Minibinder changes against a Devosia DUF6950 family protein

The starting design is a 90-residue helical minibinder that sits on a patch of helix, strand and loop on its target, a DUF6950 family protein from an unclassified Devosia. All structures and binding effects here are computed, and nothing has been measured.

Target sequence: MSDLVTQHLRRWATTDFIWGETDCLMVLADYVLDRLGVDGAAHLRGRYRDRESCVALTGLDKGHEPVVAACCEIAGLARTIAPIRGDIGVLRLRKLEFGGLCLGDRWAAKTLDGLMMFDRPEIVAAWAVRG

Starting design: DFDFLLDEEDMDEYLSEEEKEKYKEVKPKMVKFYERYKEILKKYKEGEDEEAEEELEELIDDIKEEIEKYKDYPKVRGEYMLMKASFRFN

Predicted starting complex, target first:
Amino acid sequence: MSDLVTQHLRRWATTDFIWGETDCLMVLADYVLDRLGVDGAAHLRGRYRDRESCVALTGLDKGHEPVVAACCEIAGLARTIAPIRGDIGVLRLRKLEFGGLCLGDRWAAKTLDGLMMFDRPEIVAAWAVRG
Amino acid sequence: DFDFLLDEEDMDEYLSEEEKEKYKEVKPKMVKFYERYKEILKKYKEGEDEEAEEELEELIDDIKEEIEKYKDYPKVRGEYMLMKASFRFN
């Protein structure tokens, strides 16, 4: 009995990382679109093709949280300090930030190194994907 | 939610008939990989960290071997990739 979260994890595990299509931000936007019918990243989708053009368009090199927050605002998502399975957020591990999907007790991110799962990441910010 | 094993309904929705037959062939091995992981976690809880780390490294290597073996069955390969990603080292 696969839920939507697991279905997206399978996609993340089996697809390449492609800037502007299946990167750490776009895969979260795809999940929110799939679940709620709204695309918070429509203004960015397909508008960059590599790290340099992504940085130039979004300022992602200065932090993931402002970029993700803007997309979440467009999608109408409320912030939460108590994320549950299916919520999204910005994770930090050491000095690196990732867009992430809450699995419950763990989080997942689509990275250049593939699908990664984290037991206790620092949560920079989280948004409720409820509905 | 310890494992991501596909049940019959999931297989029917996700896999072609050829992929489904291949998945059924490998599923017992995947069950054993999940059971090995459970034993490794138990060793961490018991304070046997060095032994557990060695066994986890071996388990990850065995899964990588399976991943390479199933290049012609991307969804079956993907299930091994999901399994590998789900084991704790991040």

On the binder's opening loop, Phe4 rests on target Thr6, Leu9 and Met117. Leu6, Tyr14, Glu79 and Leu82 gather around target Arg10, while Asp7 and Asp10 hold the target's N-terminus. Ala85 and Ser86, on the fourth helix, meet target Leu115 and Met117. Residues not marked as the target's are the binder's, and each mutant is compared with the parent, the best design so far.

The first mutant has glycine in place of Phe87 and tyrosine in place of Arg88, both in the tail. Phe87 has no steady target contact, and Arg88 grazes target Arg106. The thing to know about this pair is that it greatly weakens the predicted interaction, so the parent stays. No reliable pose emerges. Glycine may loosen the tail, but neither change can be singled out.

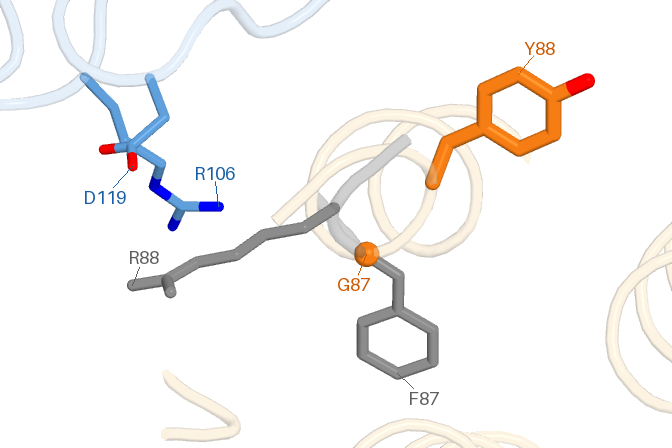
Gly87 and Tyr88 with target Arg106 and Asp119; old side chains are gray, new ones orange and target residues blue. The close-ups each come from a single predicted structure, whose polar contacts are dashed; only those that persist from model to model count as bonds in the text.

Next come lysine in place of Arg88, which grazes target Arg106, and leucine in place of Phe89, which has no lasting contact. The predicted interaction benefits, and this mutant becomes the parent. Lys88 brushes target Arg106 and Met117, and Leu89 brushes target Asp119. Slimmer side chains may let the tail settle closer, though such light contacts explain little.

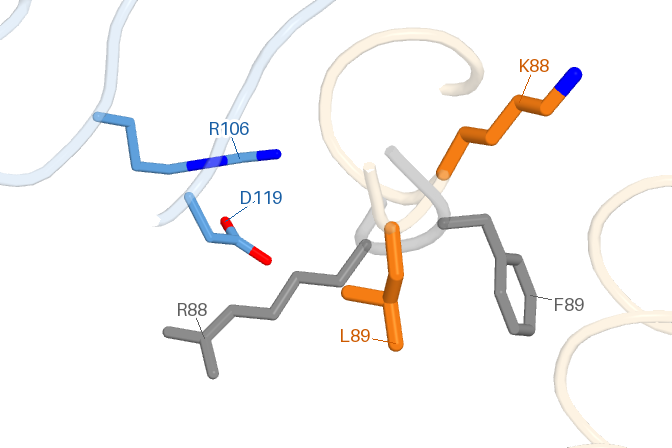
Lys88 and Leu89 with target Arg106 and Asp119.

Another mutant puts leucine in place of Ala85 and histidine in place of Ser86. Ala85 lies against target Leu115, while Ser86 lies against target Met117 and makes a backbone hydrogen bond to target Arg106. The changes leave a far weaker binder in the prediction and are dropped. The model cannot place it with confidence, perhaps because one or both larger side chains crowd the target's strand.

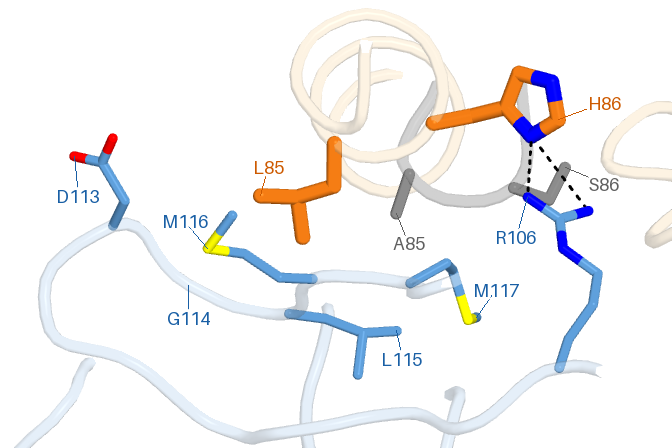
Leu85 and His86 with target Arg106, Leu115 and Met117.

Valine in place of Phe4 comes with arginine in place of Lys88. Phe4 covers target Thr6, Leu9 and Met117, and Lys88 skims target Arg106 and Met117. The short version: likely much worse binding, and the parent stands. There is no dependable pose. Since the starting design tolerates Arg88, losing the ring is the likelier cause.

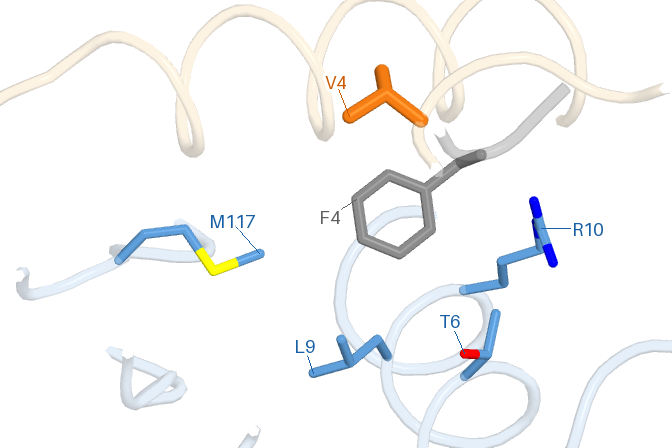
Val4 with target Thr6, Leu9, Arg10 and Met117.

Phenylalanine goes in place of both Met30, on the second helix with no steady target contact, and Leu89, which brushes target Asp119. For the binder in complex, this is predicted to cut affinity sharply, and it is set aside. The pose is again uncertain. Phe89 is present in the starting design, so a ring at position 30 may be disturbing the fold, but that change is not tested alone.

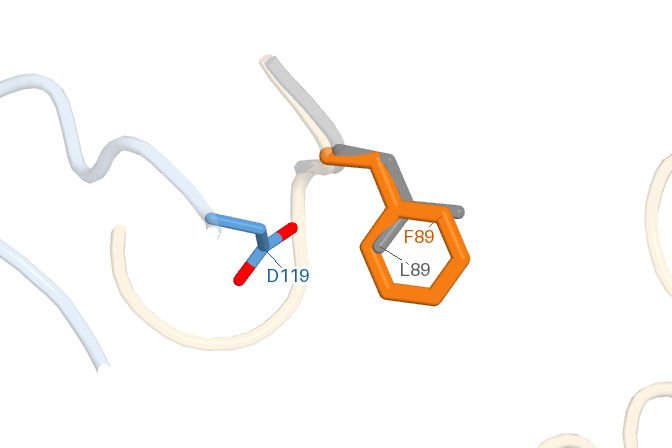
Phe89 with target Asp119.

Alanine in place of Glu9 is paired with histidine in place of Lys88. Glu9 rests on target Met1, and Lys88 skims target Arg106 and Met117. Checked in silico, this looks like a wash, so the parent is kept. His88 lies against target Met117 and Asp119 and hydrogen-bonds to the latter. However, Ala9 loses contact and Asn90 gives up its hold on target Met117 through Asp119, so gains and losses may cancel.

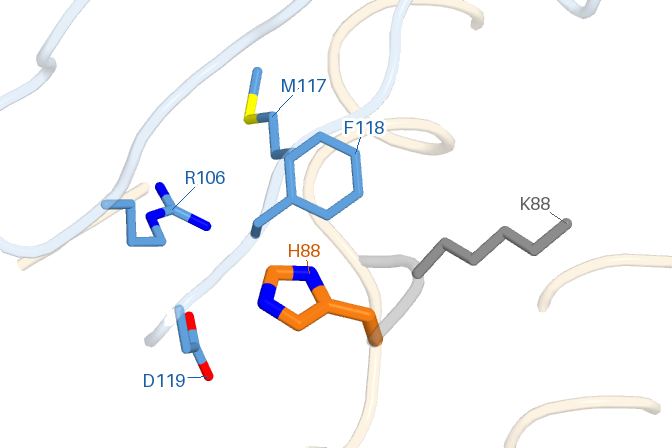
His88 with target Arg106, Met117, Phe118 and Asp119.

A single change puts glutamate in place of Asp3, a loop residue with no steady target contact. The thing to know is that it greatly strengthens the predicted interaction, making this the new parent. Glu3 just reaches target Arg85, and Ser86 gains a hydrogen bond to target Arg106. The extra methylene plausibly carries the negative charge nearer to these arginines.

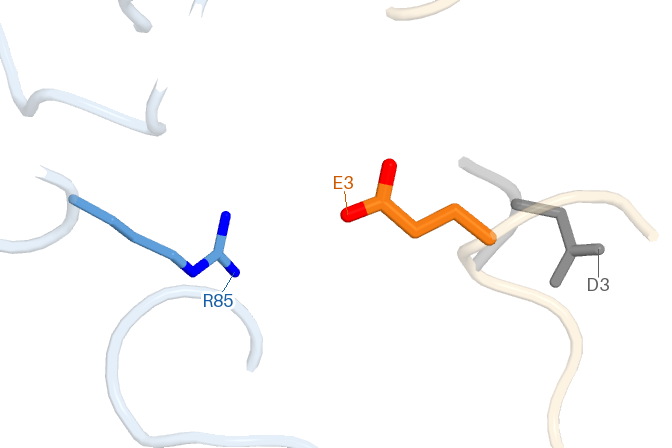
Glu3 with target Arg85.

Valine in place of Phe4 now accompanies methionine in place of Leu6. Phe4 covers target Thr6, Leu9 and Met117, and Leu6 leans on target Arg10. The modelled interaction suffers badly, and the parent stays. Met6 still leans on that arginine and Val4 keeps a backbone hydrogen bond to it, but the ring's packing is gone, as is Ser86's new bond. Valine is probably too short to fill the space.

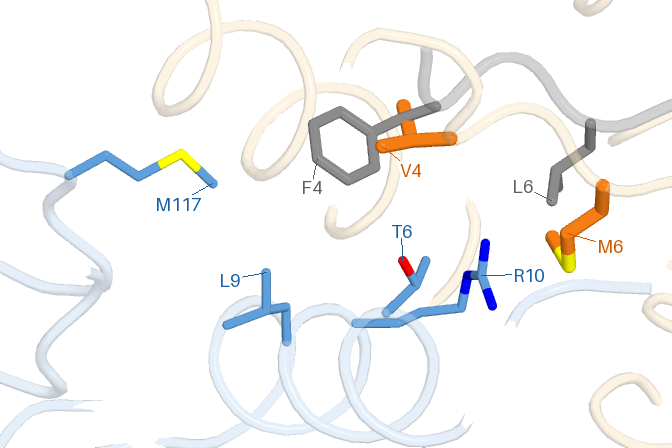
Val4 and Met6 with target Thr6, Leu9, Arg10 and Met117.

Isoleucine in place of Phe4 alters the residue on that same patch with nothing else changed. It leaves a much weaker binder by prediction and is discarded. Ile4 keeps only the backbone bond to target Arg10, while Leu82 loses its packing there and Ser86 loses a bond to target Arg106. Being hydrophobic is apparently not enough: the patch seems to need a ring's reach and broad face.

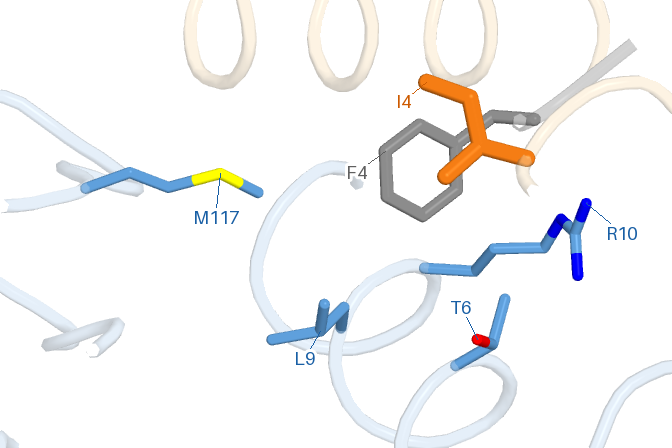
Ile4 with target Thr6, Leu9, Arg10 and Met117.

Methionine in place of Leu6, which leans on target Arg10, is then tried alone. The short version: likely better binding, and a new parent. Met6 keeps the contact, although Leu82 eases away from the arginine. A flexible, unbranched chain may fit better along the arginine's hydrocarbon stem. The result also points to Val4 as the problem when the two were combined.

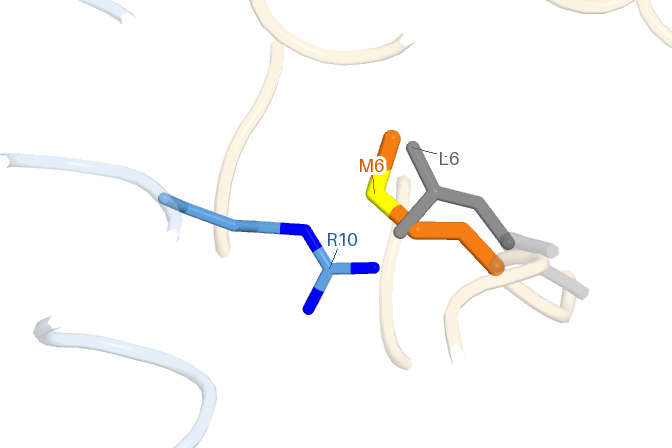
Met6 with target Arg10.

The next mutant has glutamate in place of Lys75, a fourth-helix residue that grazes target Thr14. In the complex, this is a predicted affinity-reducing change, and it is not kept. Glu75 makes no steady contact. Asp10 gains a salt bridge to target Arg10, but Tyr14 and Glu79 stop packing on it, and Glu3 loses a salt bridge to target Arg85. Reversing the charge near Glu79 may unsettle the group around target Arg10.

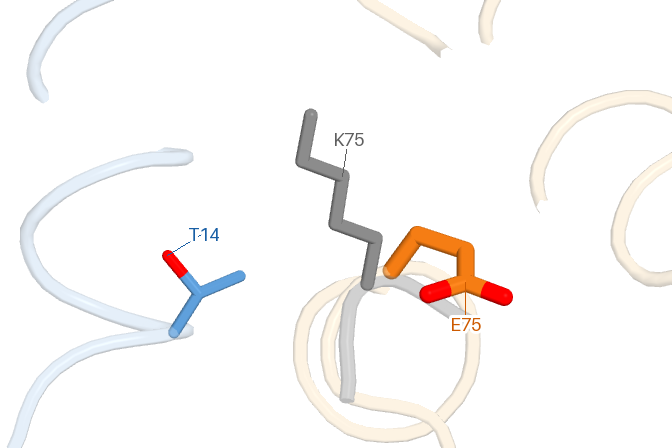
Glu75 with target Thr14.

Alanine goes in place of Leu82, which in this parent lightly touches target Leu9, Arg10, Ala13, Leu115 and Met117. Checked in silico, it looks like a major downgrade, and the parent holds. The binder takes a different pose, with Ala82 against target Leu96. Leucine's light contacts probably add up to a plug that locates the helix between the target's helix and strand.

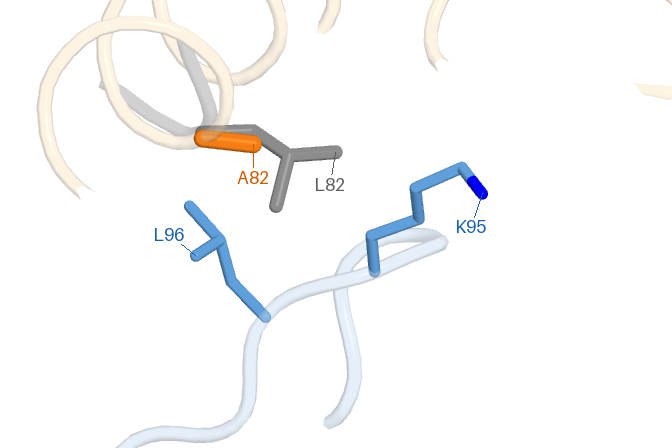
Ala82 with target Lys95 and Leu96, with the old binder laid onto the new pose.

Glutamate in place of Asp10 lengthens a residue that rests on target Met1 and hydrogen-bonds to the backbone of target Ser2. The thing to know is that it leaves the predicted interaction about the same, so Asp10 stays. Glu10 makes the same contacts, suggesting that the target's N-terminus accommodates either length.

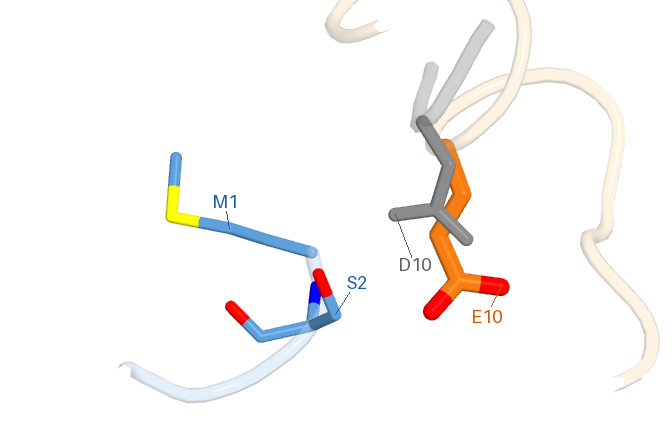
Glu10 with target Met1 and Ser2.

Leucine in place of Ile60 comes with lysine in place of Met81. Ile60, on the third helix, has no steady target contact, and Met81 grazes target Ala13. The computed interaction benefits, and this becomes the parent. The new residues touch no more than the old ones. Asp7 and Asp10 gain hydrogen bonds to target Met1 and Ser2, while Glu3, Ser86 and Asn90 each lose a polar contact. These shifts do not clearly explain the gain or say which change earns it.

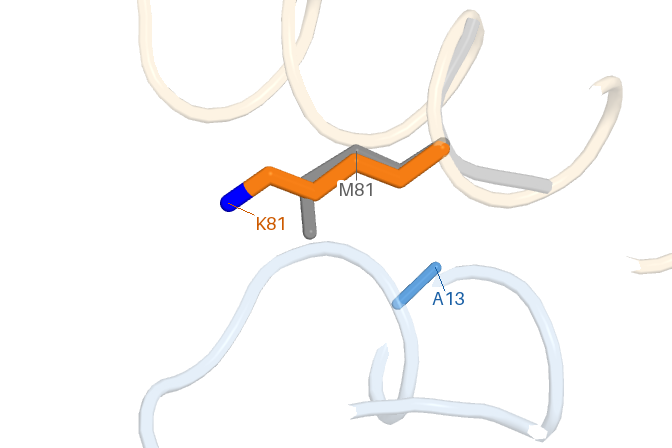
Lys81 with target Ala13.

Tyrosine in place of Lys81 is combined with valine in place of Leu82. Lys81 grazes target Ala13, and Leu82 now rests on target Arg10. The pair leaves a far weaker binder in the model and is dropped. Tyr81 still only grazes the alanine, and Val82 brushes target Ala13, Leu115 and Met117 without packing on the arginine. As with alanine, shortening position 82 may be the cost, though tyrosine could contribute.

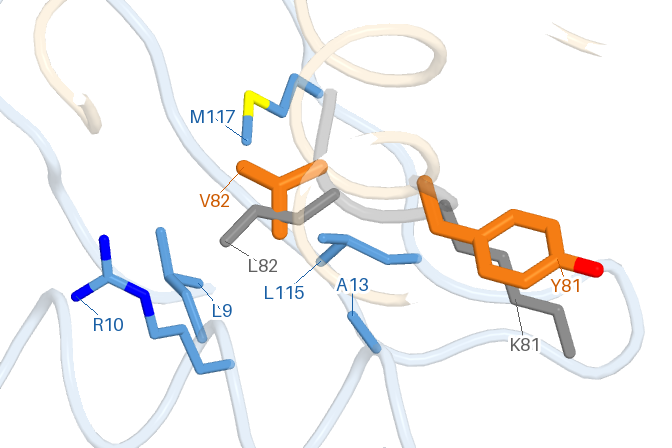
Tyr81 and Val82 with target Leu9, Arg10, Ala13, Leu115 and Met117.

Methionine in place of Glu3 comes with phenylalanine in place of Tyr14. In this parent, Glu3 forms a salt bridge with target Arg106, and Tyr14 lies on target Arg10 and hydrogen-bonds to target Thr14. The short version: likely worse binding, so the parent remains. Met3 has no steady contact, and Phe14 keeps the packing but lacks the hydroxyl for the bond. Either polar loss could be responsible.

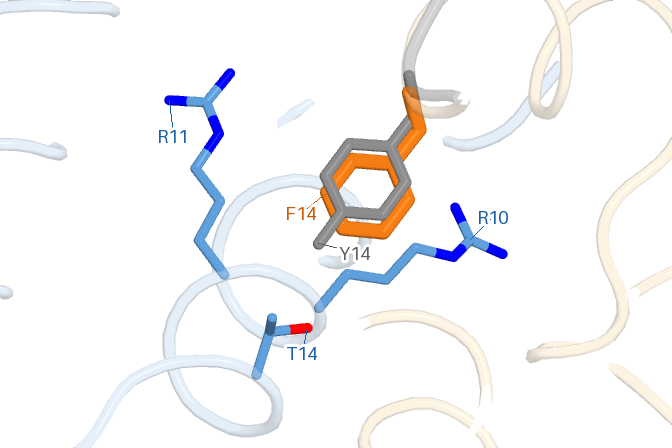
Phe14 with target Arg10, Arg11 and Thr14.

The best design overall carries Glu3, Met6, Leu60, Lys81, Lys88 and Leu89. It is predicted to bind far better than the starting design, with a confidently modelled interface.

Final design: DFEFLMDEEDMDEYLSEEEKEKYKEVKPKMVKFYERYKEILKKYKEGEDEEAEEELEELLDDIKEEIEKYKDYPKVRGEYKLMKASFKLN

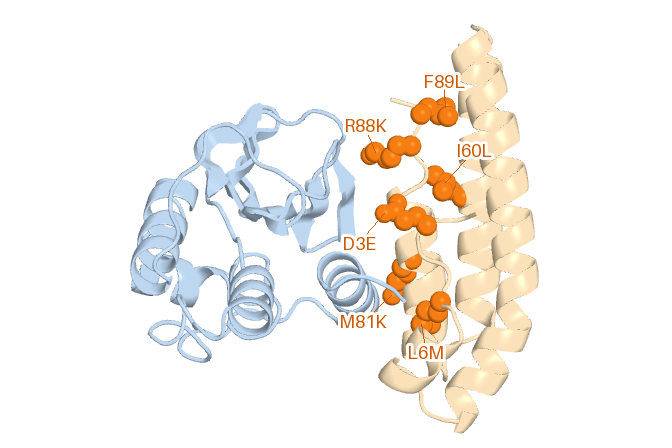
The final complex, with the target pale blue, the binder pale orange and side chains that differ from the start as orange spheres.

For this target, the predictions favor an aromatic ring at position 4, over target Thr6, Leu9 and Met117, and a full-length leucine at 82. Target Arg10 is best surrounded by Met6, Tyr14, Leu82 and a salt bridge from Glu79. Position 3 prefers glutamate, within reach of target Arg85 or Arg106, while either acid serves at 10, beside the target's N-terminus. Small residues at 85 and 86 appear to suit the target's strand, though they were only changed together. The predictions argue against valine or isoleucine at 4, shorter side chains at 82, added bulk across 85 and 86, glutamate at 75, and removing the polar groups at 3 and 14 together.